A site built from hydrophobic side chains and exposed loop backbone poses a double problem: a binder must cover the nonpolar surface while supplying partners for the polar groups it takes away from water. Such a site, on a bacterial immunity protein 35 domain-containing protein, was approached here with a nanobody. All structures and effects on binding were computed predictions, and none was measured.

Target: MITIETAKSIVDKLIPNGFHITSIKEGNLYWYFGVKSDDGLPLPGISPIVIDKKTGNSTGIPSAPYYVRNEDPLPIELDYENAITIM

Starting nanobody: QVQLVESGGGVVQPGRSLRLSCAASGSTSSILFMGWYRQAPGKQRELVASISIASGRTNYADSVKGRFTISRDNSKNTMYLQMNSLKPEDTAVYYCYAHGRFRLSPELSLFADYWGQGTQVTVSS

Folding the sequences together gives this model.
Amino acid sequence: MITIETAKSIVDKLIPNGFHITSIKEGNLYWYFGVKSDDGLPLPGISPIVIDKKTGNSTGIPSAPYYVRNEDPLPIELDYENAITIM
Amino acid sequence: QVQLVESGGGVVQPGRSLRLSCAASGSTSSILFMGWYRQAPGKQRELVASISIASGRTNYADSVKGRFTISRDNSKNTMYLQMNSLKPEDTAVYYCYAHGRFRLSPELSLFADYWGQGTQVTVSS
Repeated sequence: MITIETAKSIVDKLIPNGFHITSIKEGNLYWYFGVKSDDGLPLPGISPIVIDKKTGNSTGIPSAPYYVRNEDPLPIELDYENAITIM
Repeated sequence: QVQLVESGGGVVQPGRSLRLSCAASGSTSSILFMGWYRQAPGKQRELVASISIASGRTNYADSVKGRFTISRDNSKNTMYLQMNSLKPEDTAVYYCYAHGRFRLSPELSLFADYWGQGTQVTVSS
């Protein structure tokens, strides 16, 4: 499995200039990285960047709750609900 | 980015109706879901109704089922909440909400939530 340091390095390469990591959470299968704009402009509620612990692949997770979307929860959403805050 | 502007709030007597509107502008093709939340003083913000842009499927809080109807006019990027049989318990600030795709960079597509400024609805004799 990839380490938190490797996952952070991947995210640092993915985010554009003017954004920074604000939080890290650890799930069973994924790392979750919160990001925000550096300059404090009005922001949408940006969903976390998700890094697969096995593959290092990146993806997003819907920020709207599954019940707002009128859908069953995705496995990743359940993993996120139980994730532990690292920073 | 997406901007949301609510209108249609006001003061009405119990049993009367109001229609709220939410005009969306900006990157509106990225919107996947829209909805209405409300917040009464001293309470948490709660979902009232939502609508899927693609399917038109709707969802309602139990407290408003049969009284409120959410709808959308695709040609105007406008969402509506028809509020019938209003009760004092419906008194709140109503917020327009949208959920959609958000491209953070060419390689990274995420999701974002957008909120309007809110419109006050007061149901009082």

Residues are numbered sequentially along each chain, without antibody-specific numbering. The nanobody's CDR3 lay across the target's loops around P44–I49 and I61–A64, while CDR1, CDR2 and framework residue L47 met target Y67–N70. Each mutant was built on, and compared with, the best design so far, called the reference.

The first mutant combined Y97->D, L104->V and L110->F in CDR3. Y97 had grazed target A64 and V68, L104 had rested on target P16 and F19, and L110 on target I49. Predicted affinity decreased sharply. No reliable binding mode emerged, and no single mutation could be blamed.

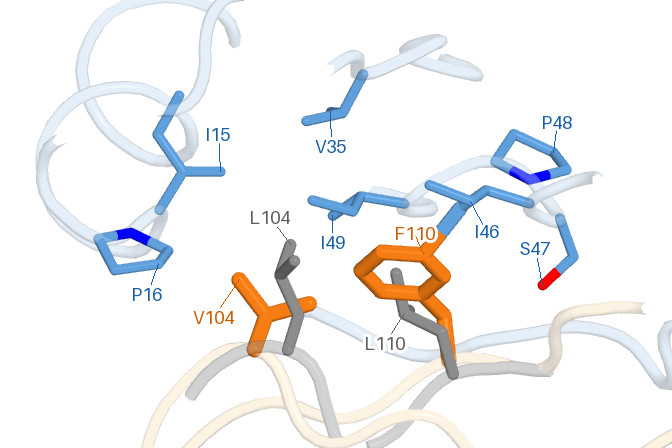
L110->F and L104->V near target P16, I46 and I49, with old side chains gray, new ones orange and target residues blue. These views use one predicted model apiece and draw its polar contacts as dashes; only those that persist from model to model count as bonds in the text.

L110->H altered only the leucine against target I49. It was predicted to be strongly deleterious. The nanobody could not be placed with confidence, suggesting that a polar, rigid ring was a poor substitute in this aliphatic contact.

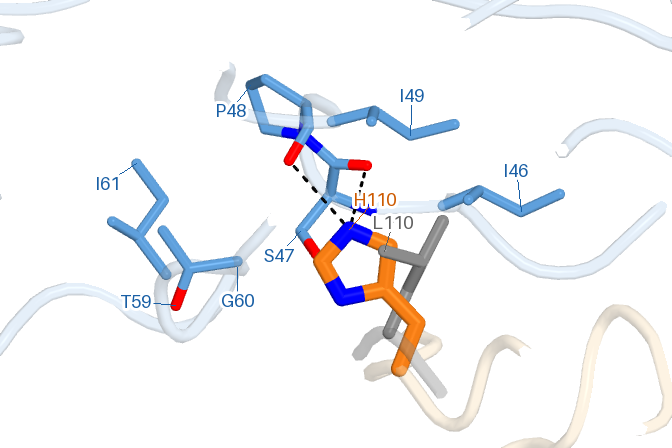
L110->H beside target I46, P48 and I49.

N59->T in CDR2 was tried with L104->S and D113->W. N59 had hydrogen-bonded to the backbone of target Y67, L104 had covered target P16 and F19, and D113 had bonded to target G45 and S63. The mutant scored below the reference. Its placement was uncertain; lost nonpolar contact and disturbed hydrogen bonds were both plausible causes.

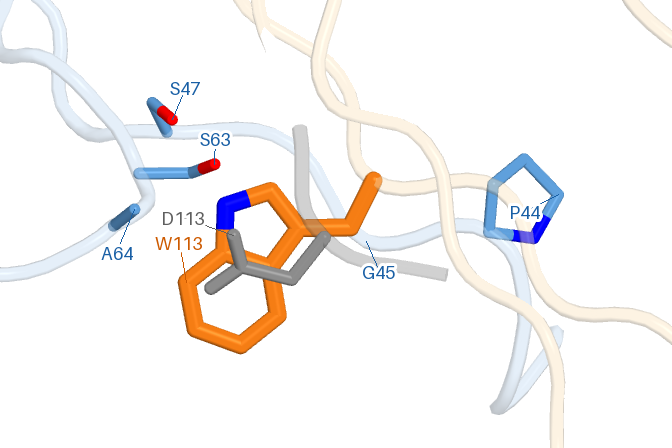
D113->W near target G45 and S63.

R57->K, F102->Y and F111->Y came next. R57 in CDR2 had bonded to the backbone of target N70. In CDR3, F102 had touched target P44 and I46, while F111 lay on target I61 and P62 and hydrogen-bonded through its backbone to target S47. The modelled interface improved, and this mutant became the reference. K57 leaned against target N70, Y102 retained target I46, and Y111 kept its contacts while extending to target G60. That longer reach may have helped, although the mutations were not separated.

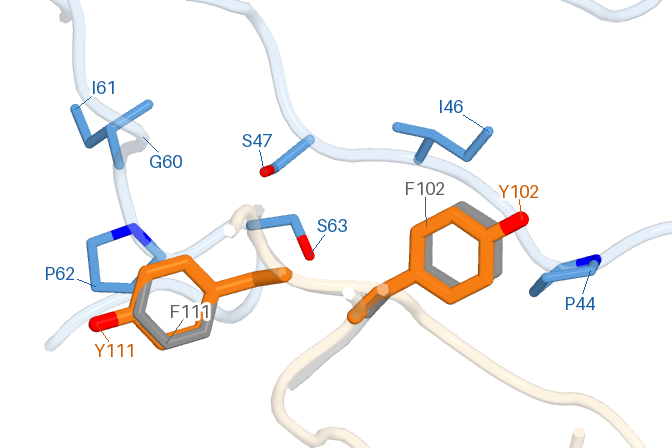
F111->Y and F102->Y with target P44, I46, S47 and G60–P62.

Y97->R replaced a tyrosine that only brushed target A64. The result was expected to be a much weaker binder. No dependable pose was found, which so slight a contact did not explain. Since the earlier aspartate had also appeared in an unsuccessful mutant, the ring may have supported the base of CDR3 in a way charged residues could not.

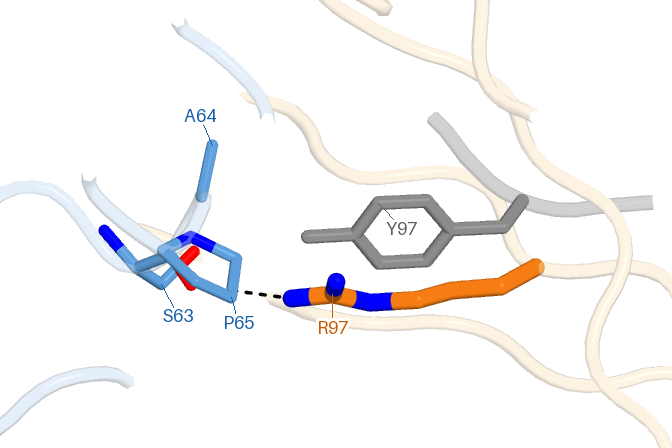
Y97->R near target S63, A64 and P65.

Y111->M exchanged the ring lying over target G60, I61 and P62 for a flexible chain. Predicted affinity decreased steeply, and the model settled on no convincing complex. Methionine could in principle have made the same backbone bonds to target S47, so the likelier loss was the flat face that both phenylalanine and tyrosine offered the proline.

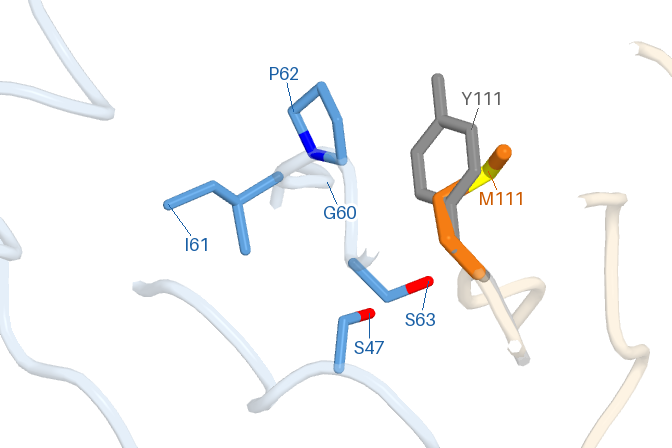
Y111->M beside target S47 and G60–P62.

F33->V in CDR1 was paired with D113->N. F33 had contacted target R69; D113 had made a backbone-to-backbone bond with target G45 and a hydrogen bond to target S63. The pair was predicted to be beneficial and was carried forward. V33 touched target V68 as well as R69, and N113 preserved the hydrogen bonding while fitting more closely against target S63. Either a better fit of the compact valine or removal of a partly buried charge could have accounted for the gain.

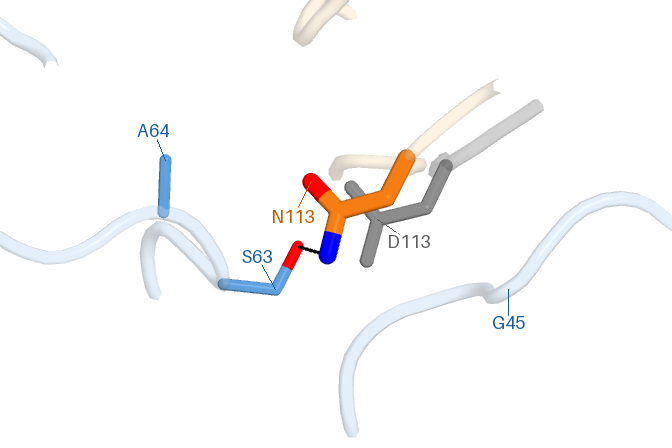
D113->N with target G45, S63 and A64.

H99->V shortened a CDR3 side chain nestled against target P62, S63 and A64. The modelled interface deteriorated badly, leaving no trustworthy pose. Valine probably lacked the reach and polarity of the imidazole, which had hydrogen-bonded to target S63 and A64 in the starting design.

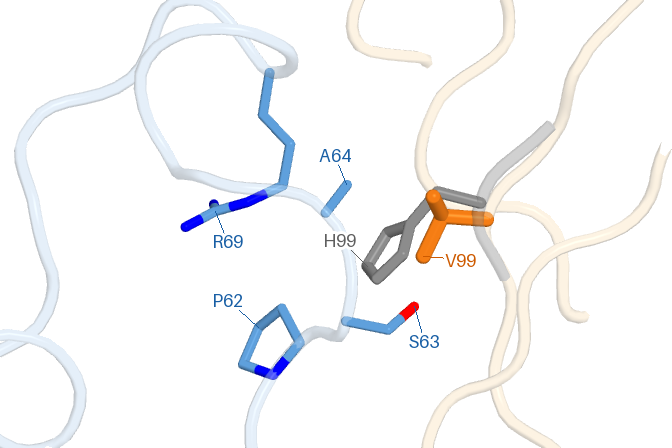
H99->V near target P62–A64 and R69.

H99->K changed the same contact with target P62–A64, together with E107->F at a CDR3 position on the fringe of target L14. This mutant scored far below the reference, and its binding mode was unresolved. Lysine, like valine, lacked the ring and would have brought a positive charge near target R69, although F107 may have contributed.

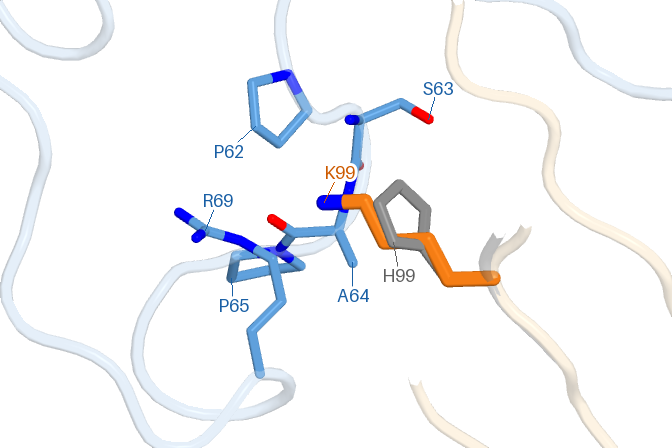
H99->K, laid onto the reference pose, with target P62–A64 and R69.

S50->Q in CDR2 accompanied Y102->L. S50 had sat against target V68 and bonded to its backbone, and Y102 had touched target P44 and I46. Predicted affinity decreased greatly. Q50 merely skimmed target Y66, and L102 retained only target I46. Nanobody V33, L47 and N59 lost their contacts with target R69, V68 and Y67, respectively, while nanobody L108 gained target L14 and I15. The longer glutamine may have pried the CDR2 side away, though its effect was not isolated.

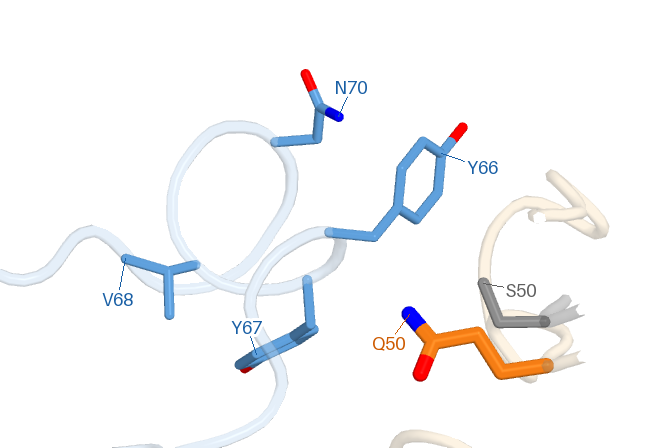
S50->Q beside target Y66, Y67, V68 and N70.

N59->H replaced the asparagine bonded to the backbone of target Y67. The mutant was expected to be a stronger binder and became the reference. H59 lay against the tyrosine without that hydrogen bond. At this edge, contact with a ring was apparently worth more than a polar bond for which water could compete.

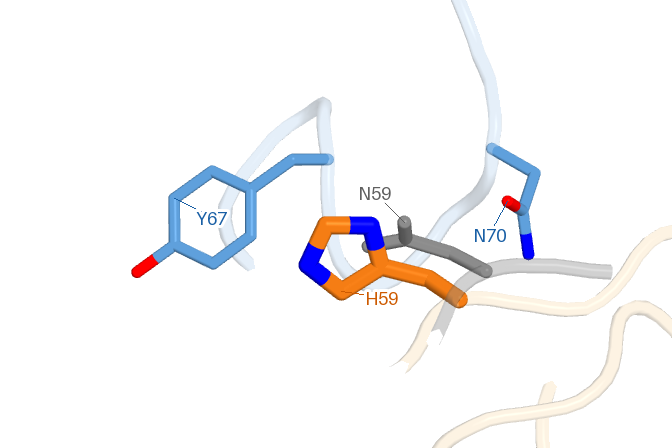
N59->H with target Y67 and N70.

S52->G was combined with L110->F. S52 in CDR2 had been in marginal contact with target R69 and N70, and L110 now spanned target I46 and I49. The combination was predicted to be highly deleterious. G52 made no persistent contact, while F110 still touched both isoleucines, so the contacts alone did not explain the loss. Glycine may have loosened CDR2, or phenylalanine, also present in the first mutant, may have fitted poorly.

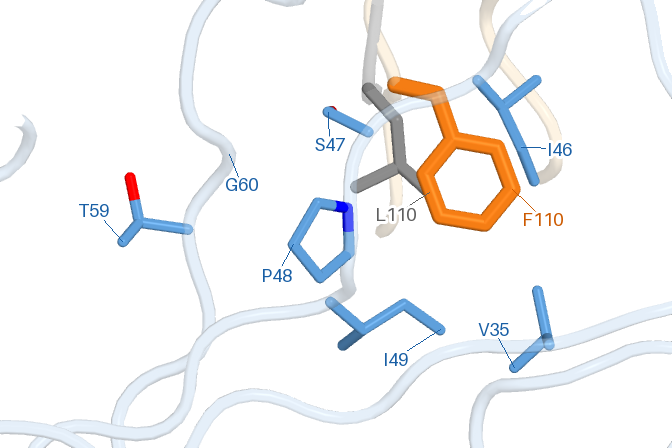
L110->F among target I46, P48 and I49.

L104->M, S105->M and L110->S reworked the middle of CDR3. L104 had covered target P16, F19 and I49, S105 had grazed target L14, and L110 had bridged target I46 and I49. The modelled interface deteriorated severely. M104 shifted to target L43 and I46, M105 met target P16, S110 kept only target I46, and nanobody E107 reached target L14. Nanobody Y102, A112 and Y114 all left target P44, suggesting that the loop had slipped without its leucine anchors.

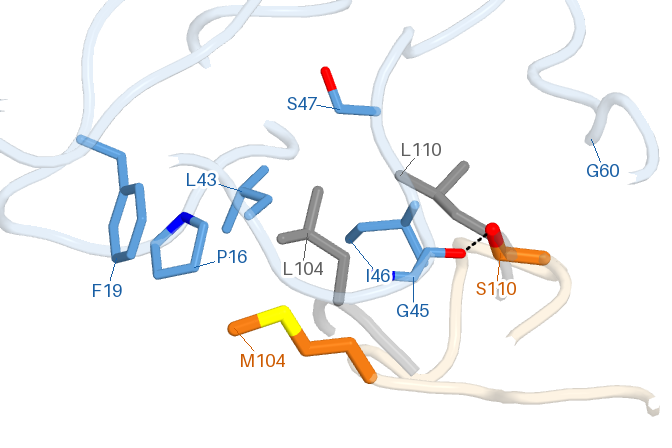
L104->M and L110->S with target P16, F19, L43 and I46.

S52->L, S105->R and Y114->R were introduced together. The serines had lightly touched target R69 and N70, and target L14, respectively; Y114 in CDR3 had rested on target P44. The mutant was expected to be a far weaker binder and yielded no credible pose. Crowding at position 52 or new charges beside nonpolar target residues were possible causes.

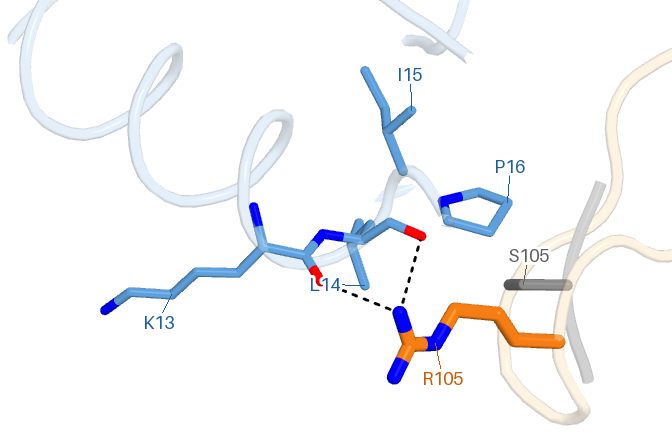
S105->R near target K13, L14 and P16.

Y102->F removed the hydroxyl from the ring against target P44 and I46. It was predicted to be neutral, and the tyrosine stayed. F102 made the same contacts, implying that the hydroxyl added little and that the earlier gain had more likely come from K57 or Y111.

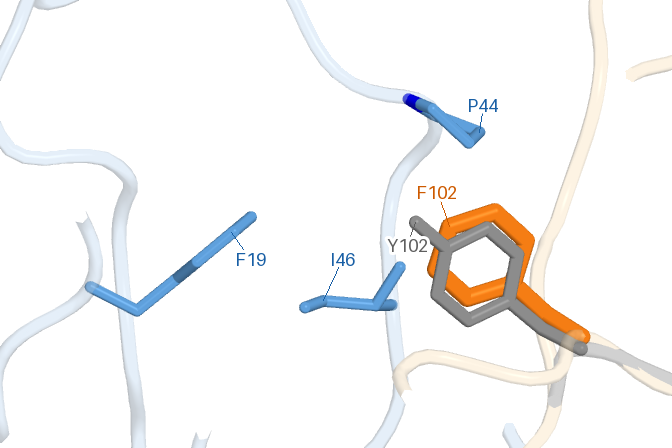
Y102->F with target F19, P44 and I46.

L108->V trimmed a CDR3 leucine touching target I49. Predicted affinity was essentially unchanged, and the reference was retained. V108 kept that contact and also met target L14, so either aliphatic side chain seemed adequate.

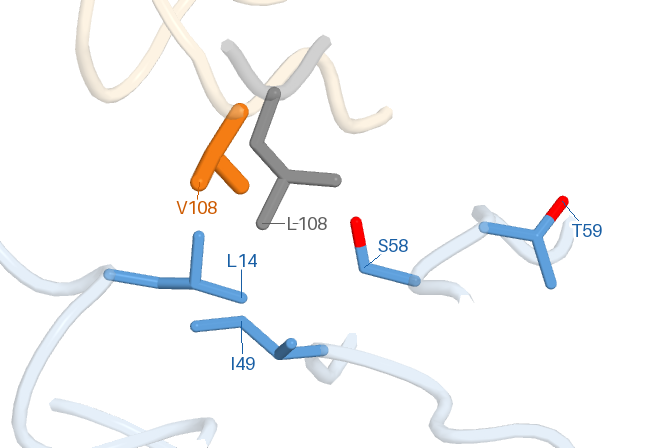
L108->V beside target L14 and I49.

The best design thus carried F33->V, R57->K, N59->H, F102->Y, F111->Y and D113->N. It scored far above the starting nanobody, with a confidently modelled interface.

Final nanobody: QVQLVESGGGVVQPGRSLRLSCAASGSTSSILVMGWYRQAPGKQRELVASISIASGKTHYADSVKGRFTISRDNSKNTMYLQMNSLKPEDTAVYYCYAHGRYRLSPELSLYANYWGQGTQVTVSS

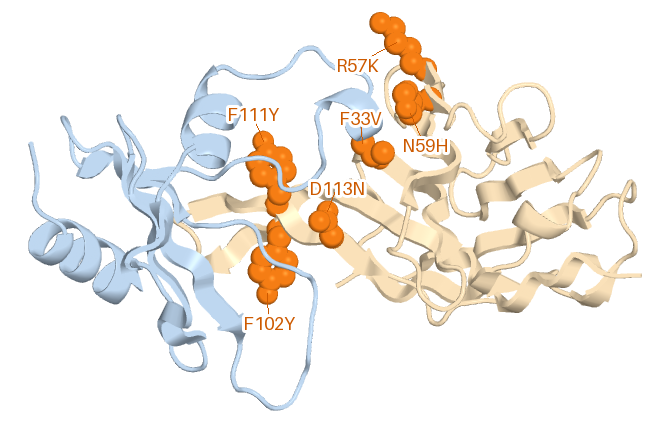
The final complex, with the target pale blue, the nanobody pale orange and side chains that differ from the start as orange spheres.

For this target, the predictions favored a nonpolar CDR3 surface held in register by backbone hydrogen bonds to target G45 and S47. The clearest preferences, from single mutations, were for nanobody L110 against target I46 and I49, an aromatic residue at 111 over target P62, H99 against target P62–A64, H59 against target Y67, and retention of Y97. Combined mutations suggested, less firmly, keeping L104 on target P16 and F19, a small S50 at target V68 and Y114 on target P44, and adopting V33, K57 and N113. Position 102 accepted either phenylalanine or tyrosine, and 108 either leucine or valine. The changes to avoid were polar residues in place of the leucines at 104 and 110, charge at 97, loss of the rings at 99 and 111, and probably added bulk at 50 or 113.